# Designing a helical minibinder against the DNA polymerase III chi subunit

How can a small helical bundle hold a surface where greasy side chains sit right beside charged ones? This site on the DNA polymerase III chi subunit from Burkholderiales was largely loop, mixing aromatic and aliphatic residues with aspartates and backbone polar groups. A binder had to cover the nonpolar parts without stripping water from polar groups it could not pair.

Target sequence: MARIDFAFGAADRLLVACQTVHRQYLAGRRLLVYCSDTQRLQAFDRLLWTFDDISFVPHVAINDPLAPQTPVLLTRSQPLPPPDSAESWLINLDDGCPQEYGHYTRILEFVSGSDADRQHARLRWRRYQDDGHELKAHDLSQR

Starting binder, 86 residues: QEEEEEEEEEIEKEIVELVEELKKLKKKIKQTKDDNDEKIRELRRKFIKIAQELTEEFKKLFKNGDVEKFAEFLKEIFERVSKREQ

Co-folded model of the target and the binder:
């Protein structure tokens, strides 16, 4: 079973995701970033390079030859169960839930204030809840 | 006491060098608009290696990884490196 943390009230979904990825990378965590939308994942990749001058987060696409040695991976494909599923946390930037997400111990979710983001997030929350996972919500509007 | 201070100074000096190199690589990667040629892949490979070396050096200074202090220290080093370029 996974623990799923929703960070909601974000002014910018992708920026908060970049900040979270940076923090978890510095803490020694391996991360898989999932989004099926090519343009959104490309925007995230560009933002991860630029959001902070002191951010040096090494990241590549999951099919890159450097992926085995890179702690942060980006994928457009549904995340497969990794051999060491306890080693990696899943960062969900998609509108829907990843398939086979139960193989991950932690899933981090991000929700901006937009109506579309909130509607998609409510459906994801409901699905995680119906599947019996532990859900925690973090209000970022005061940050 | 003096030996610990000298060791920390050597680690900090290495960190400064790694940050300088990472800053240069990041700038080159951001400026390179060529479509995925081997030059870009080589720059990214070097960036990944040096970023990992940086985290190993930081672990020597910050036991049990206080991420907030890690980020603050990295900011100080980056500002120091940026002033040298001016």
């Amino acid at each position: 079973m996974a623990r799923i943390d929703f960070a909601f009230g974000a002014a910018d979904r992708l920026l908060v995701a970049c900040q979270t990825v940076h923090r978890q990378y510095l803490a020694g965590r391996r991360l898989l970033v999932y989004c099926s939308d090519t343009q959104r994942l490309q925007a995230f990749d560009r933002l991860l390079w630029t959001f902070d001058d002191i951010s040096f987060v090494p990241h590549v696409a999951i099919n890159d030859p450097l992926a085995p040695q890179t702690p942060v991976l980006l994928t457009r494909s549904q995340p497969l169960p990794p051999p060491d599923s306890a080693e990696s946390w899943l960062i969900n930037l998609d509108d829907g839930c990843p398939q086979e997400y139960g193989h991950y111990t932690r899933i981090l979710e991000f929700v901006s204030g937009s109506d579309a983001d909130r509607q998609h997030a409510r459906l994801r929350w409901r699905r995680y809840q119906d599947d019996g996972h532990e859900l925690k919500a973090h209000d970022l509007s005061q940050r | 006491q003096e030996e610990e201070e000298e060791e920390e100074e050597e680690i900090e000096k290495e960190i400064v060098e790694l940050v300088e190199e990472l800053k240069k690589l990041k700038k080159k990667i951001k400026q390179t608009k060529d479509d995925n040629d081997e030059k870009i892949r080589e720059l990214r490979r070097k960036f990944i290696k040096i970023a990992q070396e940086l985290t190993e050096e930081f672990k020597k200074l910050f036991k049990n990884g206080d991420v907030e202090k890690f980020a603050e220290f990295l900011k100080e080093i980056f500002e120091r490196v940026s002033k040298r370029e001016q």

Nothing was measured in the lab; the structures and the effect of every edit were computational predictions. A script chose the edits, and each candidate was built from and compared with the parent, meaning the leading design at that point. Edits always refer to the binder.

## 1. Candidate L22K/K30H/R45S/A51S

With L22K/K30H/R45S/A51S, predicted affinity was far lower, and the starting design remained the parent. Binder L22 had rested against target F56, K30 against target T50 and R45 against target L66, while A51 touched target P58 and hydrogen-bonded through its backbone to target Y25. The candidate could not be placed reliably. Putting a charge and a hydroxyl into nonpolar contacts was a plausible cause, though no edit was tested alone.

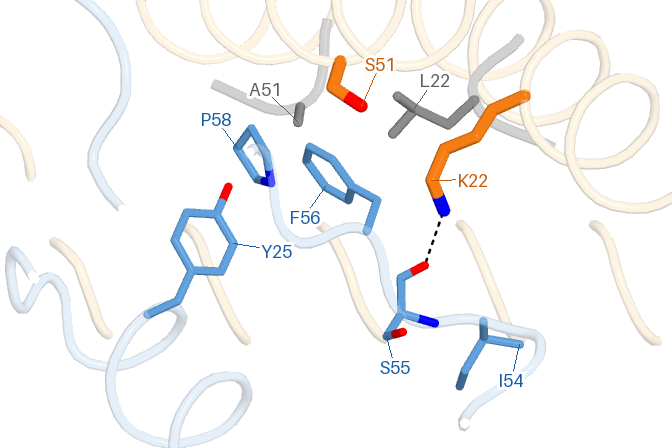
A51S and L22K near target Y25, F56 and P58, with old side chains gray, new ones orange and target residues blue. Each close-up shows one of several predicted models, with close polar atoms joined by dashes; a bond that most other predictions lack is treated as absent in the text.

## 2. Candidate F78R

F78R came out far ahead in the prediction and became the parent. In helix 3, the phenylalanine had lain against target D53, I54 and F56. Arginine formed salt bridges with target D52 and D53 while keeping contact with I54. The likely explanation was that a ring offered the carboxylates little, whereas arginine supplied a complementary charge on a partly nonpolar stem.

Nearby packing shifted too. Binder L74 left target F56 and binder K23 met it, while binder F47 and I48 picked up target P58 and T70, respectively.

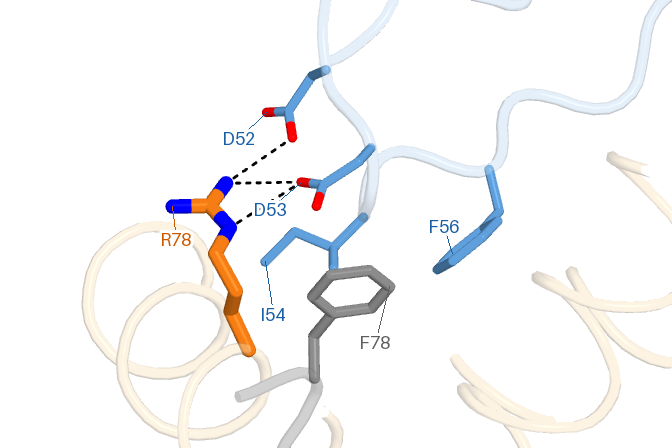
F78R beside target D52, D53, I54 and F56.

## 3. Candidate L22V/K23I

Predicted affinity fell steeply with L22V/K23I, so the pair was dropped. Both helix 1 positions had helped cover target F56. The shorter V22 only grazed it, I23 contacted target I54 instead, and binder V19 and K26 lost their hold on the ring too. New polar contacts, including a salt bridge from binder R44 to target D45, did not compensate. This suggested that covering F56 took the right reach and shape as well as hydrophobicity.

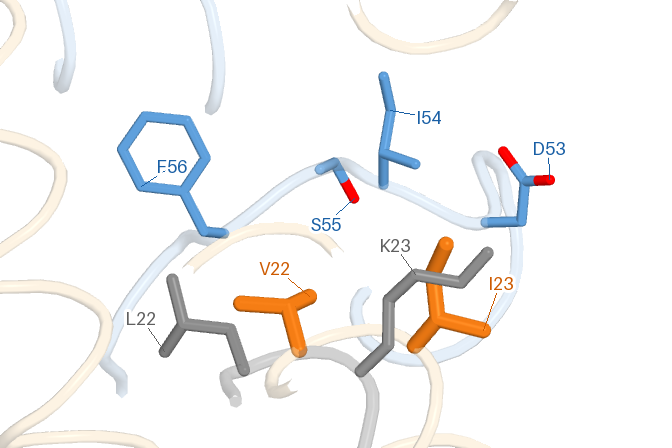
L22V and K23I alongside target D53, I54, S55 and F56.

## 4. Candidate V19F/A51R

V19F/A51R finished far behind the parent in the prediction and was discarded. Binder V19 had touched target F56, and the small A51 in helix 2 had sat close to target Y25 and P58. No trustworthy bound arrangement emerged. Both edits added bulk, and arginine added charge, so crowding was a reasonable guess, but this comparison could not separate them.

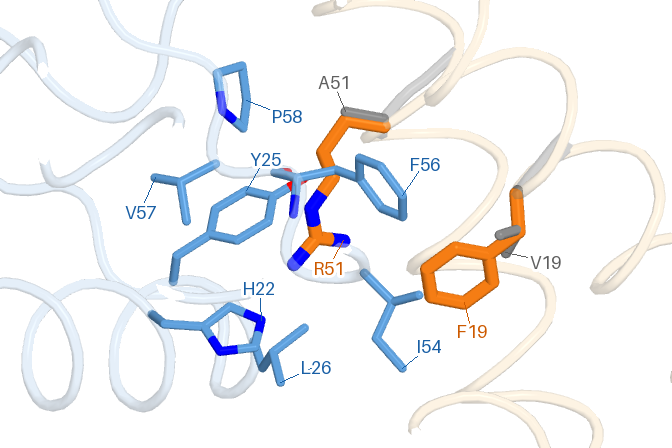
A51R and V19F laid onto the earlier design's pose, near target Y25, I54, F56 and P58.

## 5. Candidate E68D

E68D left predicted affinity essentially unchanged, and the parent kept its glutamate. Both acids in this helix 3 position formed a salt bridge with target R23. The long, flexible arginine could apparently accommodate a partner one methylene shorter.

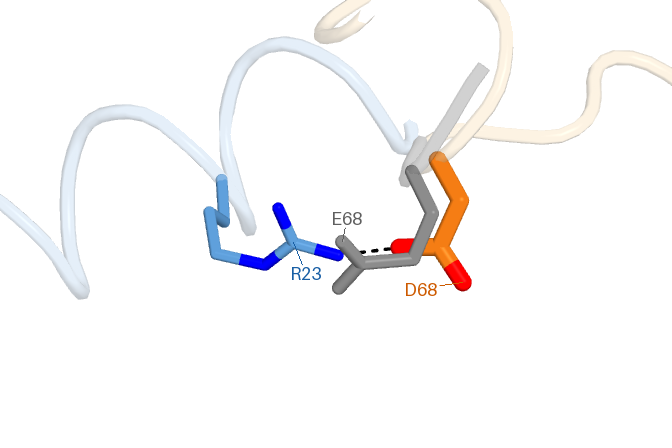
E68D next to target R23.

## 6. Candidate R44A/F47Y/Q52N/F70W

For R44A/F47Y/Q52N/F70W, predicted affinity was much lower, and none of the edits was kept. Binder F47 had contacted target W49, F56 and P58, Q52 had hydrogen-bonded to the backbone of target Q69, and F70 had leaned on target L26. Binder R44 was only marginally involved.

The modelled complex was too uncertain to interpret. An extra hydroxyl among nonpolar groups, a shortened hydrogen-bonding arm or a larger ring could each have hurt.

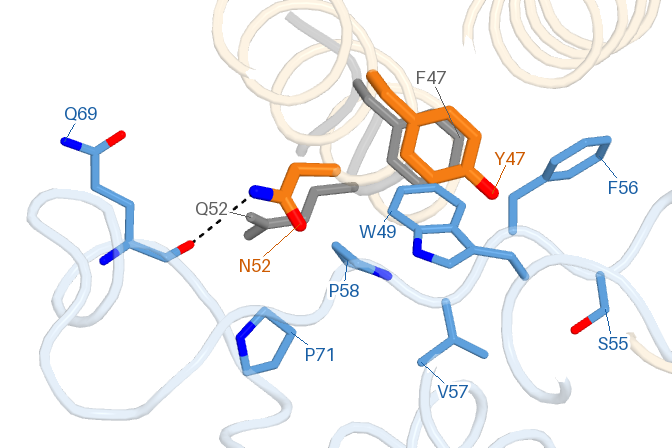
F47Y and Q52N among target W49, F56, P58 and Q69.

## 7. Candidate I29V/R41Y/I48M/T55F

I29V/R41Y/I48M/T55F also came out far behind in the prediction, leaving the parent in place. V29 still touched target W49, and Y41 made firmer contact with target L66 than arginine had. M48 kept target P58 and T70 but lost L66, while F55 lay against target L26 where threonine had met Y25.

Binder A51 lost its hydrogen bond to target Y25, F47 lost target P58, and E68 lost its salt bridge, although binder R44 gained contacts with target D45 and W49. The pattern suggested that helix 2 had been nudged out of its seat, without identifying the edit responsible.

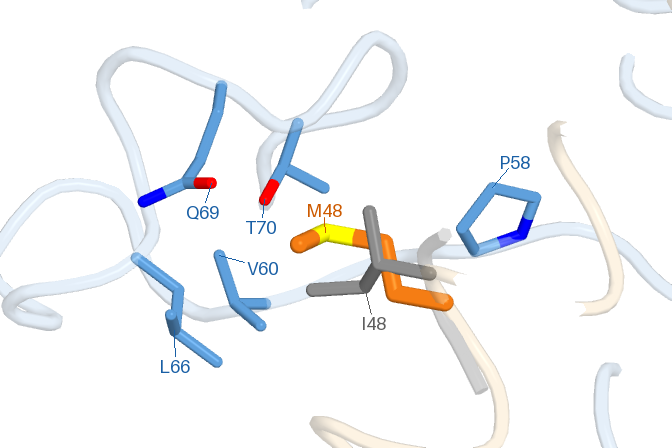
I48M near target P58, L66 and T70.

## 8. Candidate L22I/K26M/V67I/L74R

A large drop in predicted affinity followed L22I/K26M/V67I/L74R, and the set was abandoned. Binder K26 had hydrogen-bonded to the backbone of target W49, D52 and S55 while lying against W49 and F56. Binder L22 had also covered that phenylalanine, V67 had met target R23, L26 and A27, and L74 had only brushed the surface.

No dependable pose was obtained. Methionine has no ammonium group to donate those hydrogen bonds, making K26M a natural suspect, though an unproven one.

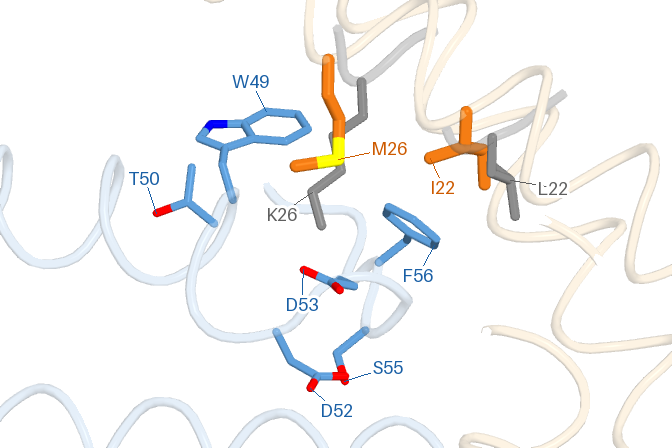
K26M and L22I by target W49, D52, S55 and F56.

## 9. Candidate K30I/F58L

Predicted affinity was higher with K30I/F58L, and both edits were carried forward. In helix 1, K30 had only skimmed target W49 and T50, whereas I30 settled against W49. A branched hydrocarbon plausibly suited the indole better than a mobile lysine. Binder position 58 had no persistent target contact with either side chain, but an indirect contribution through the bundle could not be excluded.

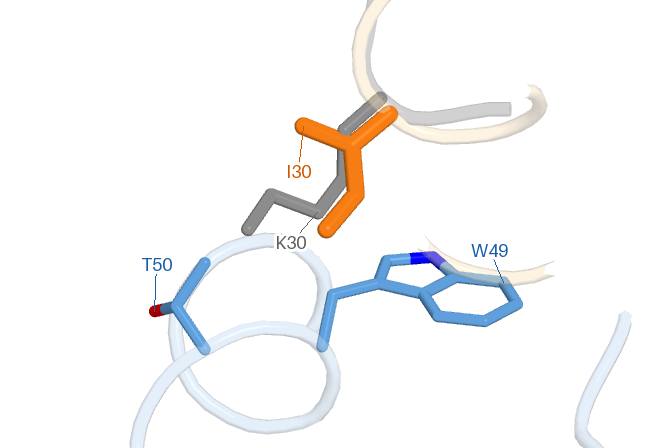
K30I beside target W49 and T50.

## 10. Candidate E6A/T55V/A71K/F73K

E6A/T55V/A71K/F73K came out ahead in the prediction and became the parent. Binder T55 had by then been making only glancing contact with target Y25 and L26. Valine, similar in shape but with a methyl replacing the hydroxyl, rested against Y25.

In helix 3, K71 reached target L26, which alanine had not, although it also brought a positive charge near target R23. Binder positions 6 and 73 had no lasting target contact before or after. Added nonpolar contact on the target helix could explain the gain, but the credit belonged to the whole set.

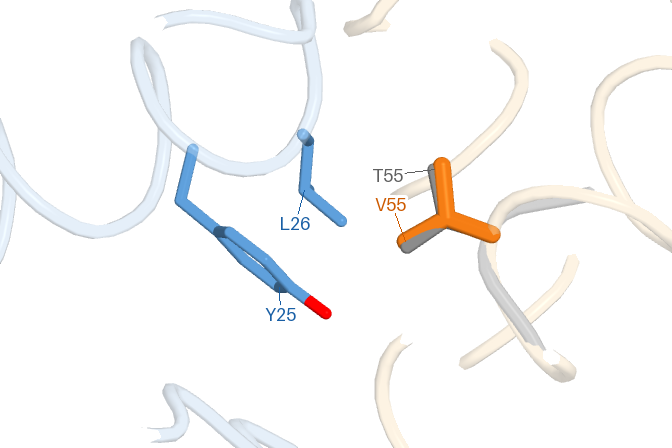
T55V next to target Y25 and L26.

## 11. Candidate A51V/L74K

With A51V/L74K, predicted affinity was sharply lower, and the parent stood. V51 touched target Y25, F56 and P58 but lacked alanine's backbone hydrogen bond to Y25. Meanwhile, binder I48 lost target T70, Q52 lost target P71, and V67 lost target R23.

Where leucine had only grazed target I54, K74 contacted it, paired with target D52 and hydrogen-bonded to target S55. Binder K23 and R78 gained salt bridges as well. One reading was that valine wedged helix 2 away, at a cost the new polar contacts could not repay, but neither edit was isolated.

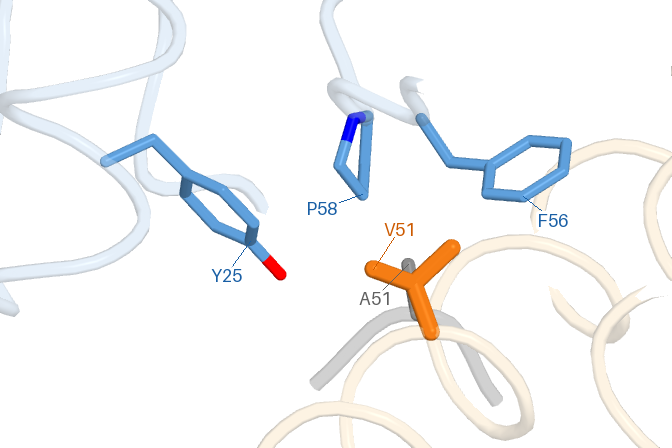
A51V among target Y25, F56 and P58.

## 12. Candidate K59H

K59H made no appreciable difference in the prediction and was not adopted. The helix 2 lysine had no stable target contact, and histidine merely brushed target L26. Binder K75 picked up target I54, with no evident benefit. Position 59 seemed too peripheral for this swap to matter.

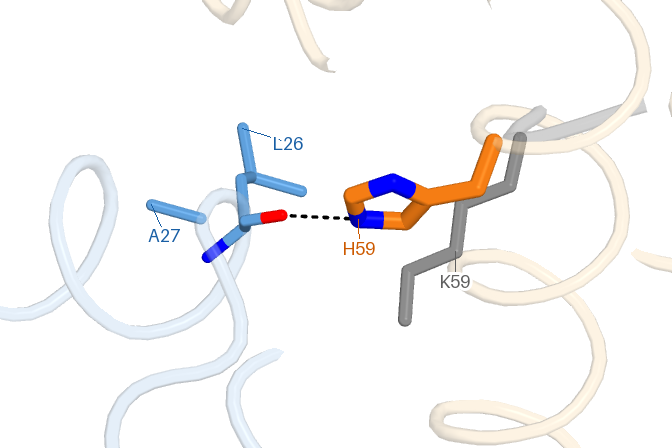
K59H near target L26 and A27.

## 13. Candidate V19F

On its own, V19F came out level with the parent in the prediction, so valine stayed. Phenylalanine kept the contact with target F56 and added I54, which binder K75 also reached. There was evidently room for a ring, but no reward for it. In hindsight, A51R became the likelier problem in candidate 4, although that candidate had a different parent.

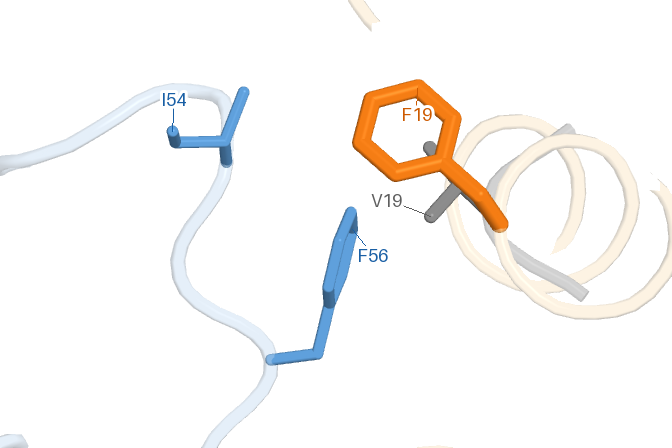
V19F beside target I54 and F56.

## 14. Candidate K23R/K26R

Predicted affinity stayed about the same with K23R/K26R, and the parent retained both lysines. Binder R23 lay against target F56 as lysine had. Binder R26 kept its contacts with target W49 and F56 and added D53, while its backbone hydrogen-bond partners changed from target W49, D52 and S55 to D53 and S55. Arginine apparently preserved the useful combination of a nonpolar stem and a hydrogen-bond-donating tip.

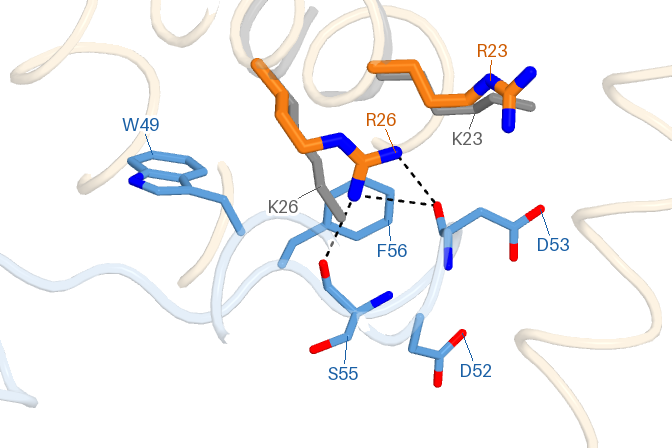
K26R and K23R by target W49, D52, D53, S55 and F56.

## 15. Candidate L22R/I29V/R44N/V55A

L22R/I29V/R44N/V55A landed far behind in the prediction and was set aside. Binder L22, I29 and V55 had covered target F56, W49 and Y25, respectively, and R44 had hydrogen-bonded to the backbone of target H59. The candidate's placement was too doubtful to reveal new contacts. Charging one nonpolar position, trimming two others and shortening a donor offered several possible causes.

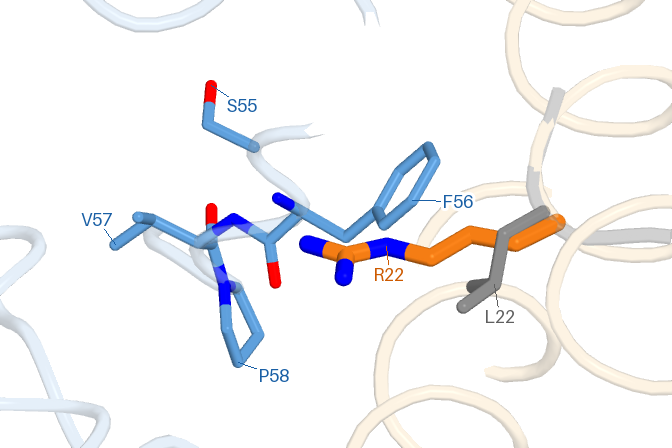
L22R laid onto the earlier design's pose, near target S55, F56, V57 and P58.

## 16. Candidate L22F/K26R

Predicted affinity was far lower for L22F/K26R, so the parent was unchanged. F22 still touched target F56, but binder R26 did not, and its backbone hydrogen bonds went to target D52 and D53. Binder Q52 lost target P71 and K71 lost target L26, while R78 regained a salt bridge with target D52.

Because K26R had been tolerated alongside K23R, suspicion fell on L22F or its pairing with arginine. The rigid ring may have distorted the fit around target F56.

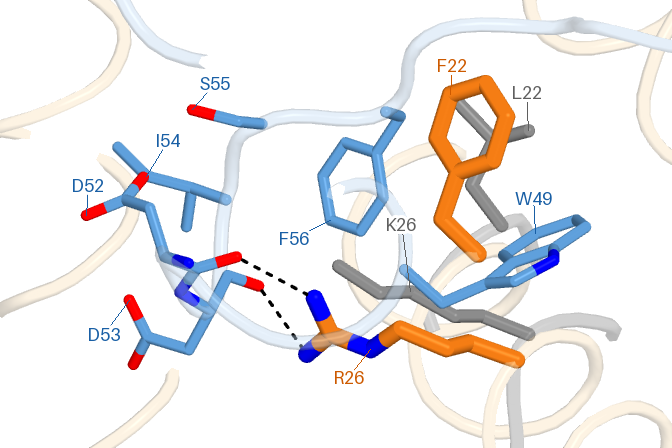
K26R and L22F near target W49, D52, D53 and F56.

## 17. Candidate K23R/F70M

K23R/F70M roughly tied with the parent in the prediction and was not kept. Binder R23 again preserved the contact with target F56. M70 only grazed target L26, where phenylalanine had made fuller contact, and binder K75 gained target I54. The ring at position 70 appeared dispensable in this combination.

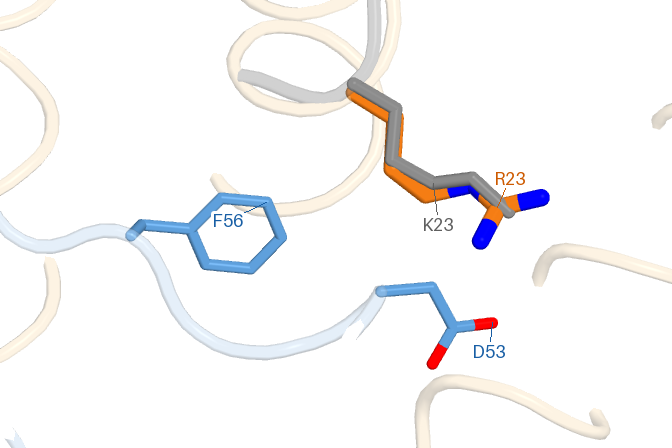
K23R beside target D53 and F56.

## The final design and what this target wants

The best design overall was candidate 10, carrying E6A/K30I/T55V/F58L/A71K/F73K/F78R. Its predicted affinity was far higher than the starting design's, and its interface was modelled with confidence.

Final binder: QEEEEAEEEEIEKEIVELVEELKKLKKKIIQTKDDNDEKIRELRRKFIKIAQELVEELKKLFKNGDVEKFKEKLKEIRERVSKREQ

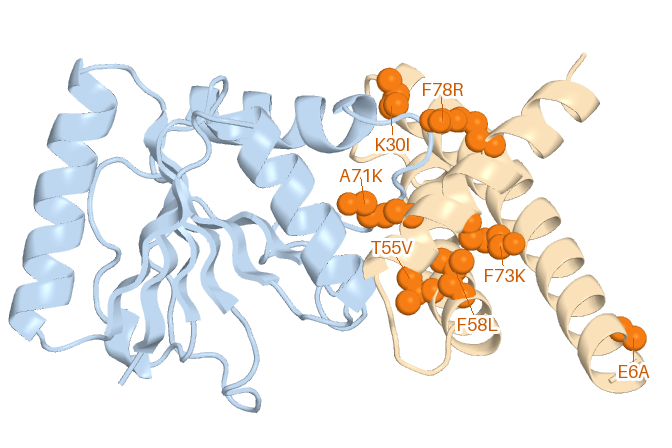
The whole final complex, with the target pale blue, the binder pale orange and side chains that differ from the start as orange spheres.

The predictions favored a fitted nonpolar cover over the target's aromatic residues. Binder V19, L22, F47, A51, L54 and the stem of K23 surrounded target F56, while I29, I30 and F47 covered target W49. Binder V55 met target Y25, I48 lay against target P58, L66 and T70, and V67, F70 and K71 shared target L26.

At the acidic loop, they favored long, positively charged side chains. Arginine at binder position 78, paired with target D53, gave the clearest single gain. Position 26 suited lysine, or arginine in one pairing, with its tip bonded to the loop backbone. Binder R44 and Q52 supplied further hydrogen bonds to the target backbone.

Binder positions 19, 59 and 68 tolerated the swaps tried, as did 23 with arginine. The changes to avoid appeared to be replacing L22 or enlarging A51: every candidate that did either came out far behind in the prediction, though always with other edits present. Extra salt bridges did not rescue candidates that had lost the close fit around target F56 or Y25.